Researcher: The target is a transcriptional regulator from an unclassified Streptomyces, possibly just one domain of it: MPEHRPGRALATDEPGRIPALVSSCRLRLARLLAEMIPGARTLYVTLRGPAGAWPNPHGTAHDAAGRRIPLSRLQARTAARWTLRAFPEADWDQDHTFELRTGLLLRTPAPQAIASGGR

The starting binder is an antibody Fv: VH: QVQLQESGPGLVKPSETLSLTCAVSGYSISSGESWGWIRQPPGKGLEWIGSILLSELTDYNPSLKSRVTISVDTSKNQFSLKLSSVTAADTAVYYCAGQNVFRGYFDNWGQGTLVTVSS VL: QSVLTQPPSVSAAPGQKVTISCSGSSSNLDPNSVSWYQQLPGTAPKKLIYDSTKRASGIPDRFSGSKSGTSATLGITGLQTGDEADYYCGTWDDSRGYVFGGGTKLEIK

Backbone model:
């Protein structure tokens, strides 16, 4: 199943690849979502969707140029729900971005100004 | 033509596990659709039990989640339901059906199989 | 006890029309499309209407669907005795997953 975060939030979630079986399922979901949402490269997933009480899963898709791809309310909810099921280990108190070419889930960057600053 | 057919024991004793299989013909179970189980107690309405996507990602009715397992055997083109710790309240006709991934609706319903929970 | 409320029964004479309502909330019907299922006596349900307004293959145009906000309606005109069935609405719910209405029994008198 899912990758552990091994400790400090020093960088984006650790880049190590998830074991082949788990990666294969997540990659297949990413491919399915890309087929169902033509042009999509990323899916931003939040439990703080625009309507309804928390948790309210909602997905926002963007293309390679960073343009938002319009989704129906049903598409936005459904894509988010399946992504949540594919990454049950993720801390969904935080928002995440699902990369549809790689099958990787990256936490939406928290404002860690100290860490980003270095110098 | 897609056809779904439920099979399994029609009588289950209280506290035991209800186990059903749905055979899918005319369509590959791994073709990117969701597959679901729905039940209907005699003389009552329909209740969604749960669904499975990509042979691995499950979504369960919260009222049943602790007792439900849905799984897929791709080599047999079949998916299955296990419902543990049954009581008389689990007596129902059980249907399998295909489910549209985004829109959620069910299609290609099996004929249904009655499972009676009785001592 | 479903979160989608339907009348328990409706009746009308052959050739007349009926409507069957489905009432939900901002947690289910409002943001989502609705589907309708027909269950003839002794048979499995079948998809009748999907995407709120679209007829399934083979369904005559005397069946129609509409949705506005938290309410949906199935309309049937030119009623025939073969239309006697139970009718269920269904949609996604934020917390419960897929939900069905309680069902409406249509009687042709």
């Amino acid at each position: 199943m899912p990758e552990h975060r091994p400790g400090r939030a020093l960088a984006t979630d650790e880049p190590g690849r998830i074991p082949a079986l788990v990666s294969s399922c997540r990659l297949r979901l990413a491919r399915l979502l890309a087929e169902m949402i033509p042009g999509a490269r990323t899916l931003y997933v939040t439990l703080r969707g625009p309507a309804g009480a928390w948790p309210n899963p909602h997905g926002t898709a963007h293309d390679a140029a960073g343009r938002r791809i319009p989704l129906s309310r049903l598409q936005a909810r459904t894509a988010a729900r399946w992504t949540l099921r594919a990454f049950p280990e993720a801390d969904w108190d935080q928002d995440h971005t699902f990369e549809l070419r790689t099958g990787l889930l990256l936490r939406t960057p928290a404002p860690q100004a100290i860490a980003s600053g270095g110098r | 033509q897609v056809q779904l057919q439920e099979s399994g024991p029609g009588l289950v004793k209280p506290s035991e596990t209800l186990s059903l299989t749905c055979a899918v013909s005319g369509y590959s179970i791994s073709s990117g659709e969701s597959w679901g189980w729905i039940r209907q107690p005699p003389g009552k309405g329909l209740e969604w039990i749960g669904s499975i996507l990509l042979s691995e990602l499950t979504d369960y009715n919260p009222s049943l989640k602790s007792r439900v397992t849905i799984s897929v055997d791709t080599s047999k083109n079949q998916f299955s339901l296990k419902l543990s710790s049954v009581t008389a309240a689990d007596t129902a006709v059980y249907y399998c059906a295909g489910q549209n991934v985004f829109r959620g609706y069910f299609d290609n319903w099996g004929q249904g199989t009655l499972v009676t929970v009785s001592s | 006890q479903s979160v989608l409320t339907q009348p328990p029964s409706v009746s009308a004479a052959p050739g007349q029309k009926v409507t069957i309502s489905c009432s939900g909330s901002s947690s289910n019907l409002d943001p989502n499309s609705v589907s309708w299922y027909q269950q003839l006596p002794g048979t499995a349900p079948k998809k009748l209407i999907y995407d709120s307004t679209k007829r399934a293959s083979g369904i005559p145009d005397r069946f129609s669907g509409s949705k506005s906000g938290t309410s949906a309606t199935l309309g049937i005109t030119g009623l025939q005795t073969g239309d006697e069935a139970d009718y269920y609405c269904g949609t996604w719910d934020d917390s419960r997953g897929y939900v069905f209405g309680g069902g409406t029994k249509l009687e042709i008198k």

Where do they meet?

Modeller: On a largely helical surface, where the target's Leu32, Met36, Leu74 and Trp82 offer hydrophobic contacts and Arg28, Arg73, Arg77, Arg81 and Arg85 carry positive charge. The antibody uses CDR-H2, CDR-H3, CDR-L1 and CDR-L3. H: and L: mark its heavy and light chains, each numbered sequentially, and target residues have no prefix. All structures and effects on binding here are computed by prediction, not measured.

Researcher: In which direction does H:L53N push predicted binding?

Modeller: Downward. H:Leu53 in CDR-H2 rests against Leu32 and Trp82, and polar asparagine is probably a poor substitute on that greasy patch. The mutant has no reliable pose, so leucine stays.

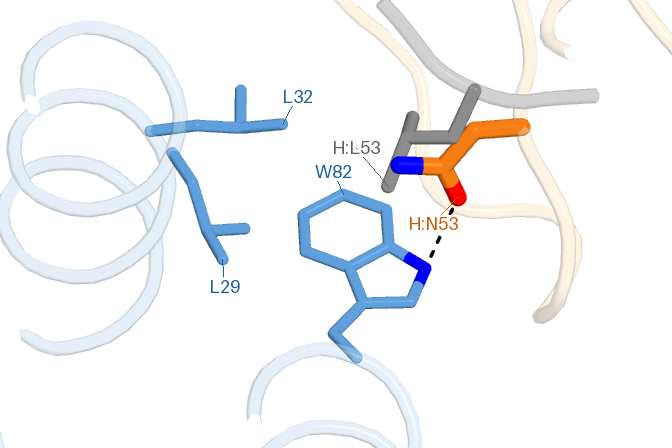
H:L53N beside Leu29, Leu32 and Trp82, with the old side chain gray, the new one orange and target residues blue. Each close-up shows one of several predicted models, with close polar atoms joined by dashes; the description keeps to bonds found in a majority of the models.

Researcher: Does L:P31D leave predicted binding unchanged?

Modeller: No, it goes up. L:Pro31 in CDR-L1 lies against Arg73 and Arg77. Aspartate keeps the Arg73 contact and adds a salt bridge to it, which plausibly outweighs the losses: L:Asp30's own bridge to Arg73, H:Phe102's backbone hydrogen bond to Thr78 and H:Arg103's contact with Leu74. This becomes the best design so far.

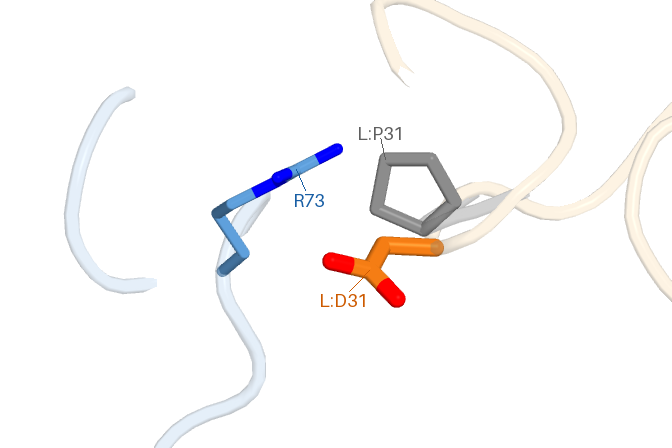
L:P31D beside Arg73, with the old binder laid onto the new pose.

Researcher: Is the H:E56I mutant predicted to bind more strongly than that?

Modeller: No, about equally. In this design H:Glu56 in CDR-H2 touches Leu21 and Cys25 without forming a salt bridge, so its charge may matter little. Isoleucine keeps Cys25, and H:Val101 picks up Met36. The mutation is not carried forward.

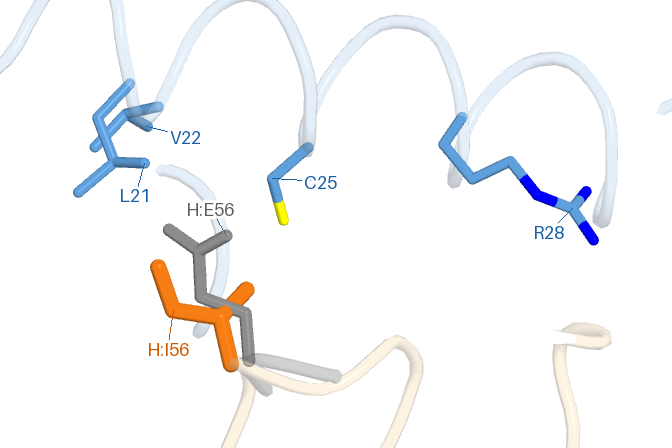
H:E56I with Leu21, Val22, Cys25 and Arg28.

Researcher: Before I put H:T58G on the order sheet, is it expected to hurt binding?

Modeller: No, it looks essentially neutral. H:Thr58 hydrogen-bonds to Arg85 through its backbone, and glycine does the same, which suggests the side chain is dispensable. With nothing gained, threonine stays.

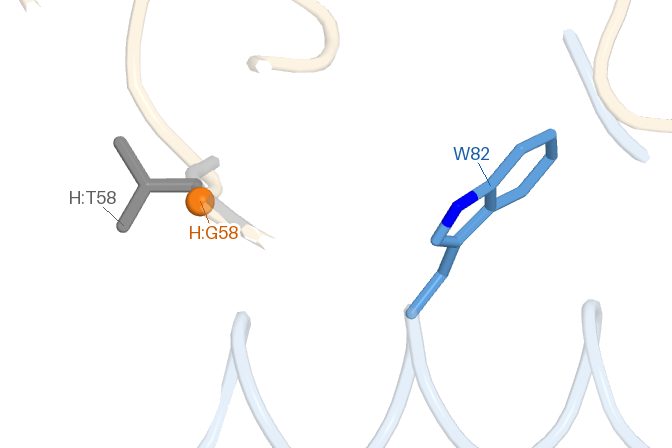
H:T58G near Trp82.

Researcher: Which way does H:D59N move predicted binding?

Modeller: Down. H:Asp59 forms salt bridges with Arg81 and Arg85 while leaning on Trp82. Asparagine has nearly the same shape and keeps the Trp82 contact, but both bridges go, and a new contact between H:Val101 and Met36 doesn't compensate. That points to the negative charge as what counts, and we keep it.

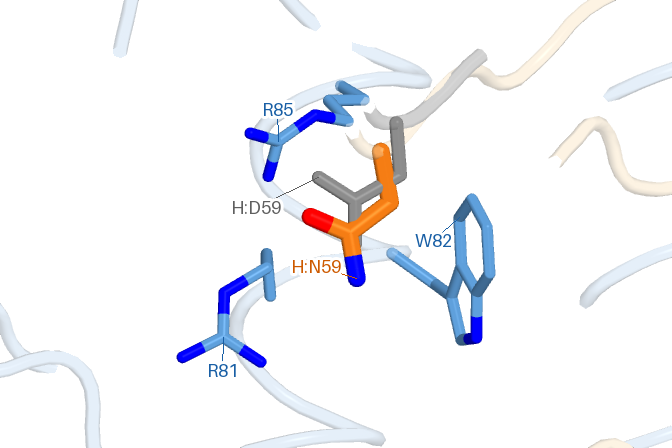
H:D59N with Arg81, Trp82 and Arg85.

Researcher: Does predicted binding stay the same with H:F102K?

Modeller: No, it drops. H:Phe102 in CDR-H3 nestles against Met36, Gln75 and Thr78, whereas lysine reaches only Met36. A flexible, charged chain probably can't cover that surface as a flat ring does.

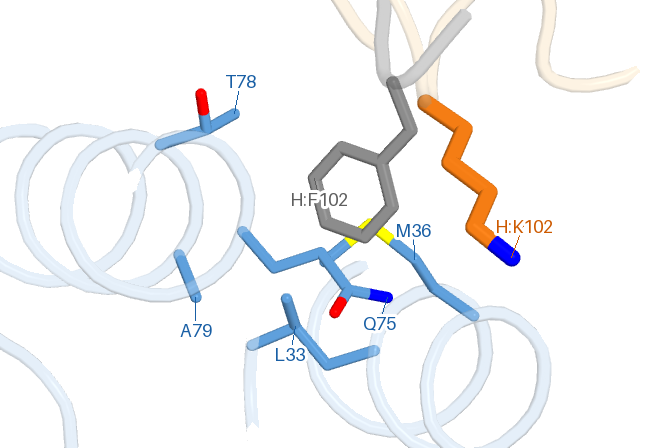
H:F102K with Leu33, Met36, Gln75, Thr78 and Ala79.

Researcher: Is H:F102P a stronger binder in the model than the best design so far?

Modeller: No, far weaker. The ring's contacts with Met36, Gln75 and Thr78 give way to a complex that can't be placed with confidence. Proline has much less reach and restricts the backbone, so it may both empty the site and distort the loop. Phenylalanine stays.

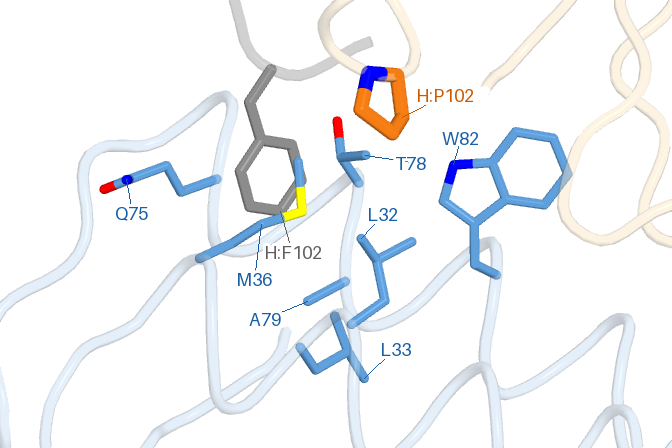
H:F102P laid onto the earlier pose, with target residues including Met36, Gln75, Thr78 and Trp82.

Researcher: Suppose I order H:L57D. Is binding predicted to suffer?

Modeller: No, it is predicted to improve. H:Leu57 in CDR-H2 touches Cys25, Trp82 and Ala86, while aspartate forms salt bridges with Arg81 and Arg85. The pose shifts too. H:Asp59 gains a bridge to Arg77, H:Val101 meets Leu74, and H:Phe102 makes a backbone hydrogen bond to Gln75. Meanwhile H:Leu53 leaves Leu32 and H:Leu54 leaves Arg28. Pairing more acid with the arginine-rich helix seems worth that trade. This is now the best design so far, carrying L:P31D and H:L57D.

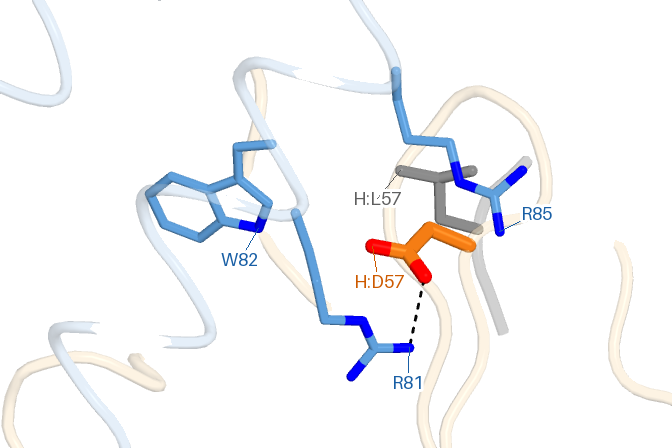
H:L57D with Arg81, Trp82 and Arg85, the old binder laid onto the new pose.

Researcher: In which direction does H:L53F take predicted binding?

Modeller: Downward. Phenylalanine touches Trp82 just as leucine does, and H:Leu54 gains Arg85, but H:Phe102 loses its hydrogen bond to Gln75 and its contact with Ala79. In this setting the larger ring may nudge CDR-H3 out of place. We stay with the previous design.

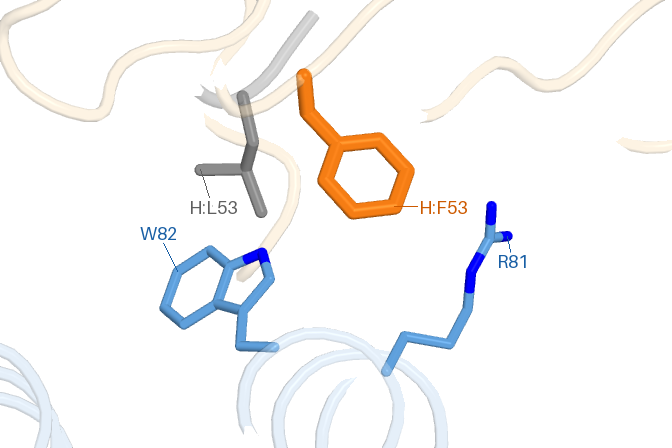
H:L53F with Arg81 and Trp82.

Researcher: Do H:L53H, H:V101Y and L:S26D together leave predicted binding unchanged?

Modeller: No, it falls sharply. Beforehand, H:Leu53 touches Trp82, H:Val101 sits against Leu74 and Thr78, and L:Ser26 makes a backbone hydrogen bond to Arg73. Afterwards there is no dependable pose. Tyrosine could be too bulky for valine's place, but no single mutation can be blamed. All three are dropped.

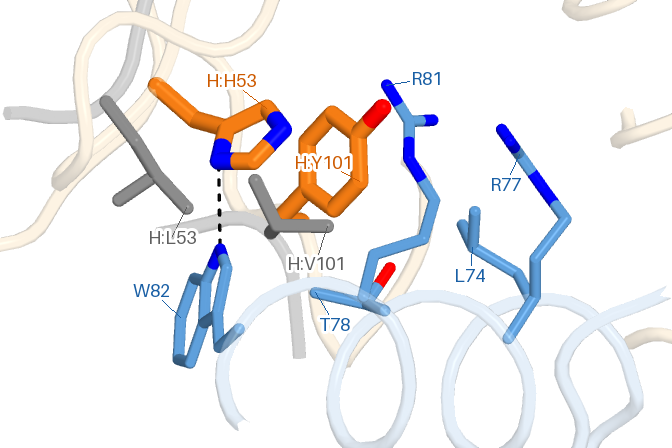
H:V101Y and H:L53H with Leu74, Arg77, Thr78, Arg81 and Trp82.

Researcher: Is the reversion L:D31P expected to bind more strongly than the best design so far?

Modeller: No, much more weakly. L:Asp31 now touches Ser72 and holds Arg73 by both a salt bridge and a hydrogen bond to its backbone. Proline's side chain can make neither bond, and the model finds no convincing pose. The starting design accommodates proline, so the dependence on aspartate seems to belong to this arrangement. Aspartate stays.

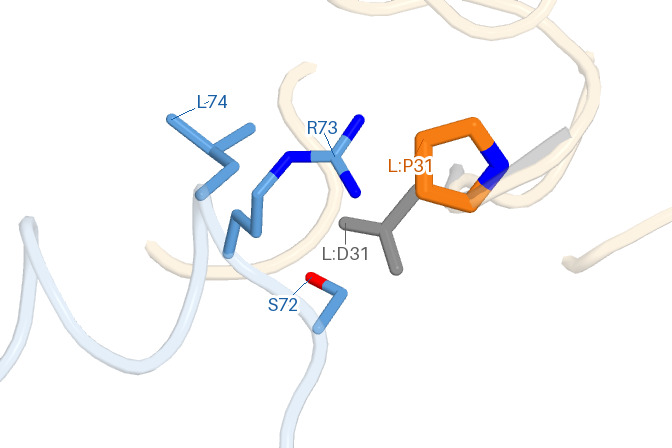
L:D31P laid onto the earlier pose, with Ser72, Arg73 and Leu74.

Researcher: Before H:G32K goes on the order sheet, is it predicted to harm binding?

Modeller: No, it comes out about even. H:Gly32 in CDR-H1 only grazes Leu32, and lysine finds no lasting partner, so the position appears peripheral. H:Glu33 gains Met36 and Trp82, while H:Phe102 loses Ala79. We keep glycine.

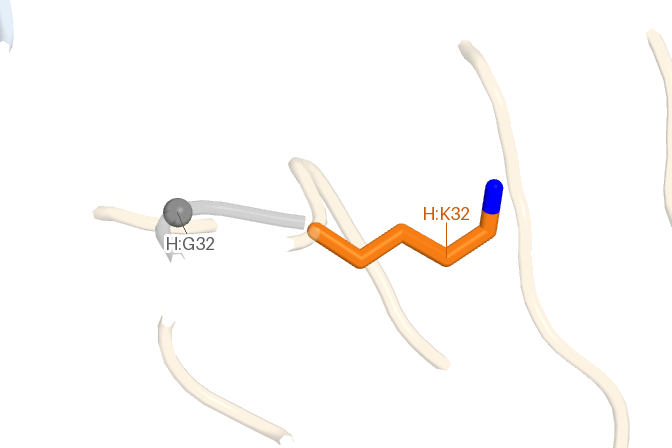
H:G32K with the old binder laid onto the new pose and no target residue close enough to draw.

Researcher: Where does L:N32W send predicted binding?

Modeller: Steeply down. L:Asn32 in CDR-L1 just brushes Ser72 and Leu74, and with tryptophan the pose becomes uncertain. Such faint contacts don't explain the size of the drop, though a large indole may crowd its neighbour L:Asp31. Asparagine stays.

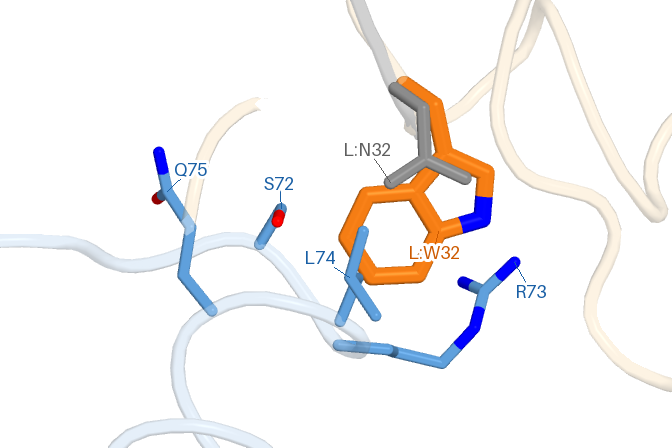
L:N32W laid onto the earlier pose, with Ser72, Arg73, Leu74 and Gln75.

Researcher: Is predicted binding unchanged by L:D31F?

Modeller: No, it goes down a long way. An aromatic ring can stack against arginine, but it can't reproduce aspartate's salt bridge or hydrogen bond with Arg73. No trustworthy pose emerges, and the mutation is set aside.

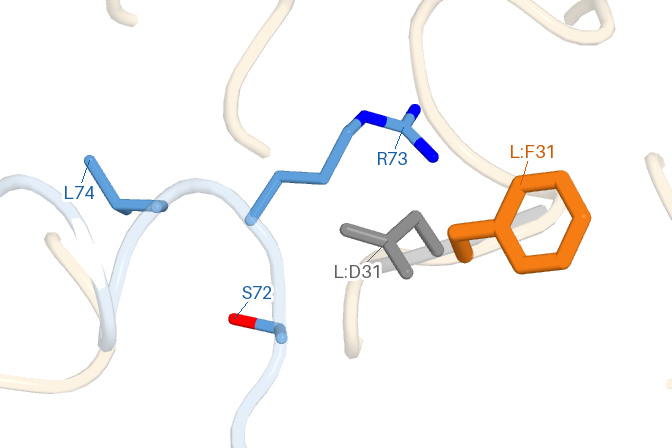
L:D31F laid onto the earlier pose, with Ser72, Arg73 and Leu74.

Researcher: Does H:N100L make a stronger predicted binder than the best design so far?

Modeller: No, a far weaker one. H:Asn100 hardly meets Met36, yet the leucine mutant has no well-defined pose. The target contacts don't account for that. Asparagine may help shape CDR-H3, and it stays.

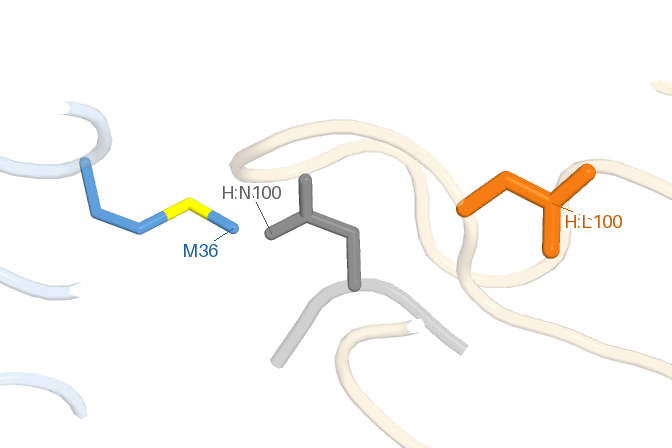
H:N100L laid onto the earlier pose, with Met36.

Researcher: If I order L:D31S, should I expect it to hurt binding?

Modeller: Yes, predicted binding suffers badly. Serine is small and can hydrogen-bond, but it lacks the charge for a salt bridge to Arg73, and again the pose is unreliable. Polarity alone apparently can't replace aspartate in this design, which remains the best so far.

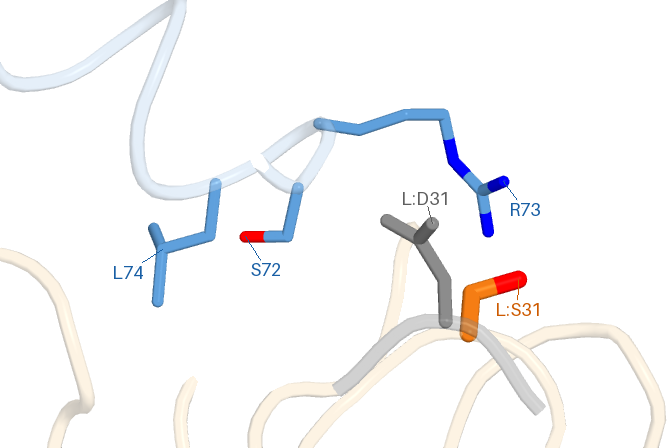
L:D31S laid onto the earlier pose, with Ser72, Arg73 and Leu74.

Researcher: In which direction do H:L53F, H:V101P and L:D31P together push predicted binding?

Modeller: Upward, and all three are kept. The pose shifts. H:Pro101 trades valine's packing against Leu74 and Thr78 for a backbone hydrogen bond to Thr78 and contact with Trp82, while H:Phe53 leaves Trp82 and has no steady partner. L:Pro31 gives up the salt bridge but lies against Arg73 and bonds to it backbone to backbone. L:Asn32 now hydrogen-bonds to the backbones of Arg73 and Leu74, and L:Trp92 gains Arg77. The backbone bonds from H:Phe102 to Gln75 and from L:Ser26 to Arg73 are lost.

H:L53F and L:D31P each lower predicted binding alone, so it is tempting to credit H:V101P. But that mutation never appears by itself, and the gain can only be assigned to the combination.

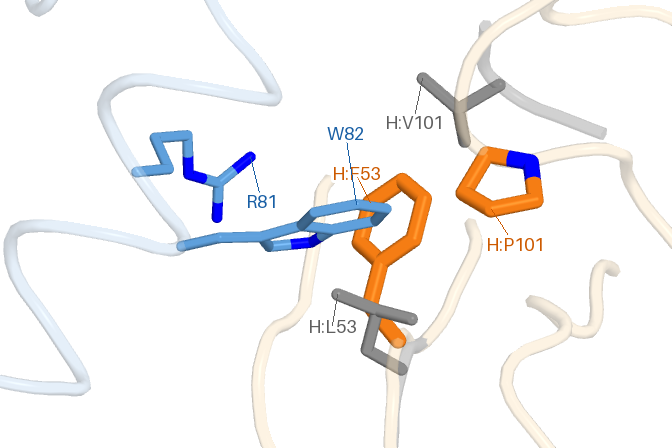
H:V101P and H:L53F with Arg81 and Trp82, the old binder laid onto the new pose.

Researcher: Which design is best overall?

Modeller: That one, which has a confidently modelled interface and is predicted to bind far better than the start. It carries H:L53F, H:L57D and H:V101P, with the light chain back at its original sequence: VH: QVQLQESGPGLVKPSETLSLTCAVSGYSISSGESWGWIRQPPGKGLEWIGSIFLSEDTDYNPSLKSRVTISVDTSKNQFSLKLSSVTAADTAVYYCAGQNPFRGYFDNWGQGTLVTVSS VL: QSVLTQPPSVSAAPGQKVTISCSGSSSNLDPNSVSWYQQLPGTAPKKLIYDSTKRASGIPDRFSGSKSGTSATLGITGLQTGDEADYYCGTWDDSRGYVFGGGTKLEIK

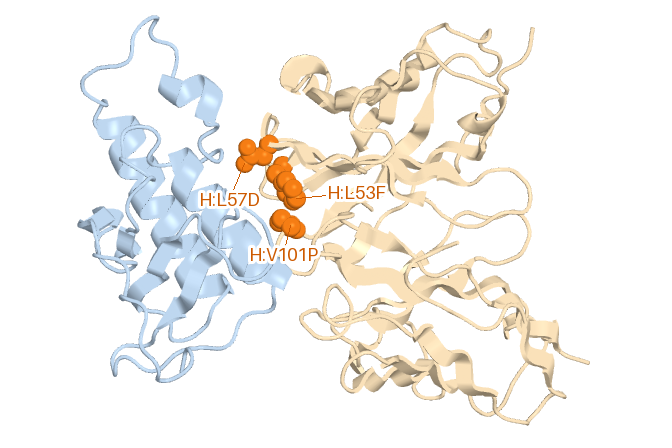
The whole final complex, with the target pale blue, the binder pale orange and side chains that differ from the start as orange spheres.

Researcher: So what does this target want from a binder?

Modeller: The predictions favor acidic side chains facing its arginines. H:Glu56 and H:Asp57 pair with Arg85, H:Asp59 with Arg77 and Arg81, and L:Asp94 with Arg73. The clearest evidence is at H:57 and H:59, where adding a charge helps and removing one hurts, respectively.

They also favor a hydrophobic centre, with H:Phe102 spread across Met36, Ile37, Gln75, Thr78 and Trp82, H:Pro101 against Trp82, and L:Trp92 over Leu74 and Arg77. CDR-L1 seems to need a hold on Arg73, either through L:Asp31 or, in the final pose, through hydrogen bonds from L:Pro31 and L:Asn32 to the target's backbone.

They argue against lysine or proline at H:102, asparagine at H:53 or H:59, leucine at H:100 and tryptophan at L:32, though a weakly contacting residue like H:Gly32 can tolerate change. Preferences at H:53 and L:31 depend on the rest of the design, so those positions need judging afresh whenever the pose moves.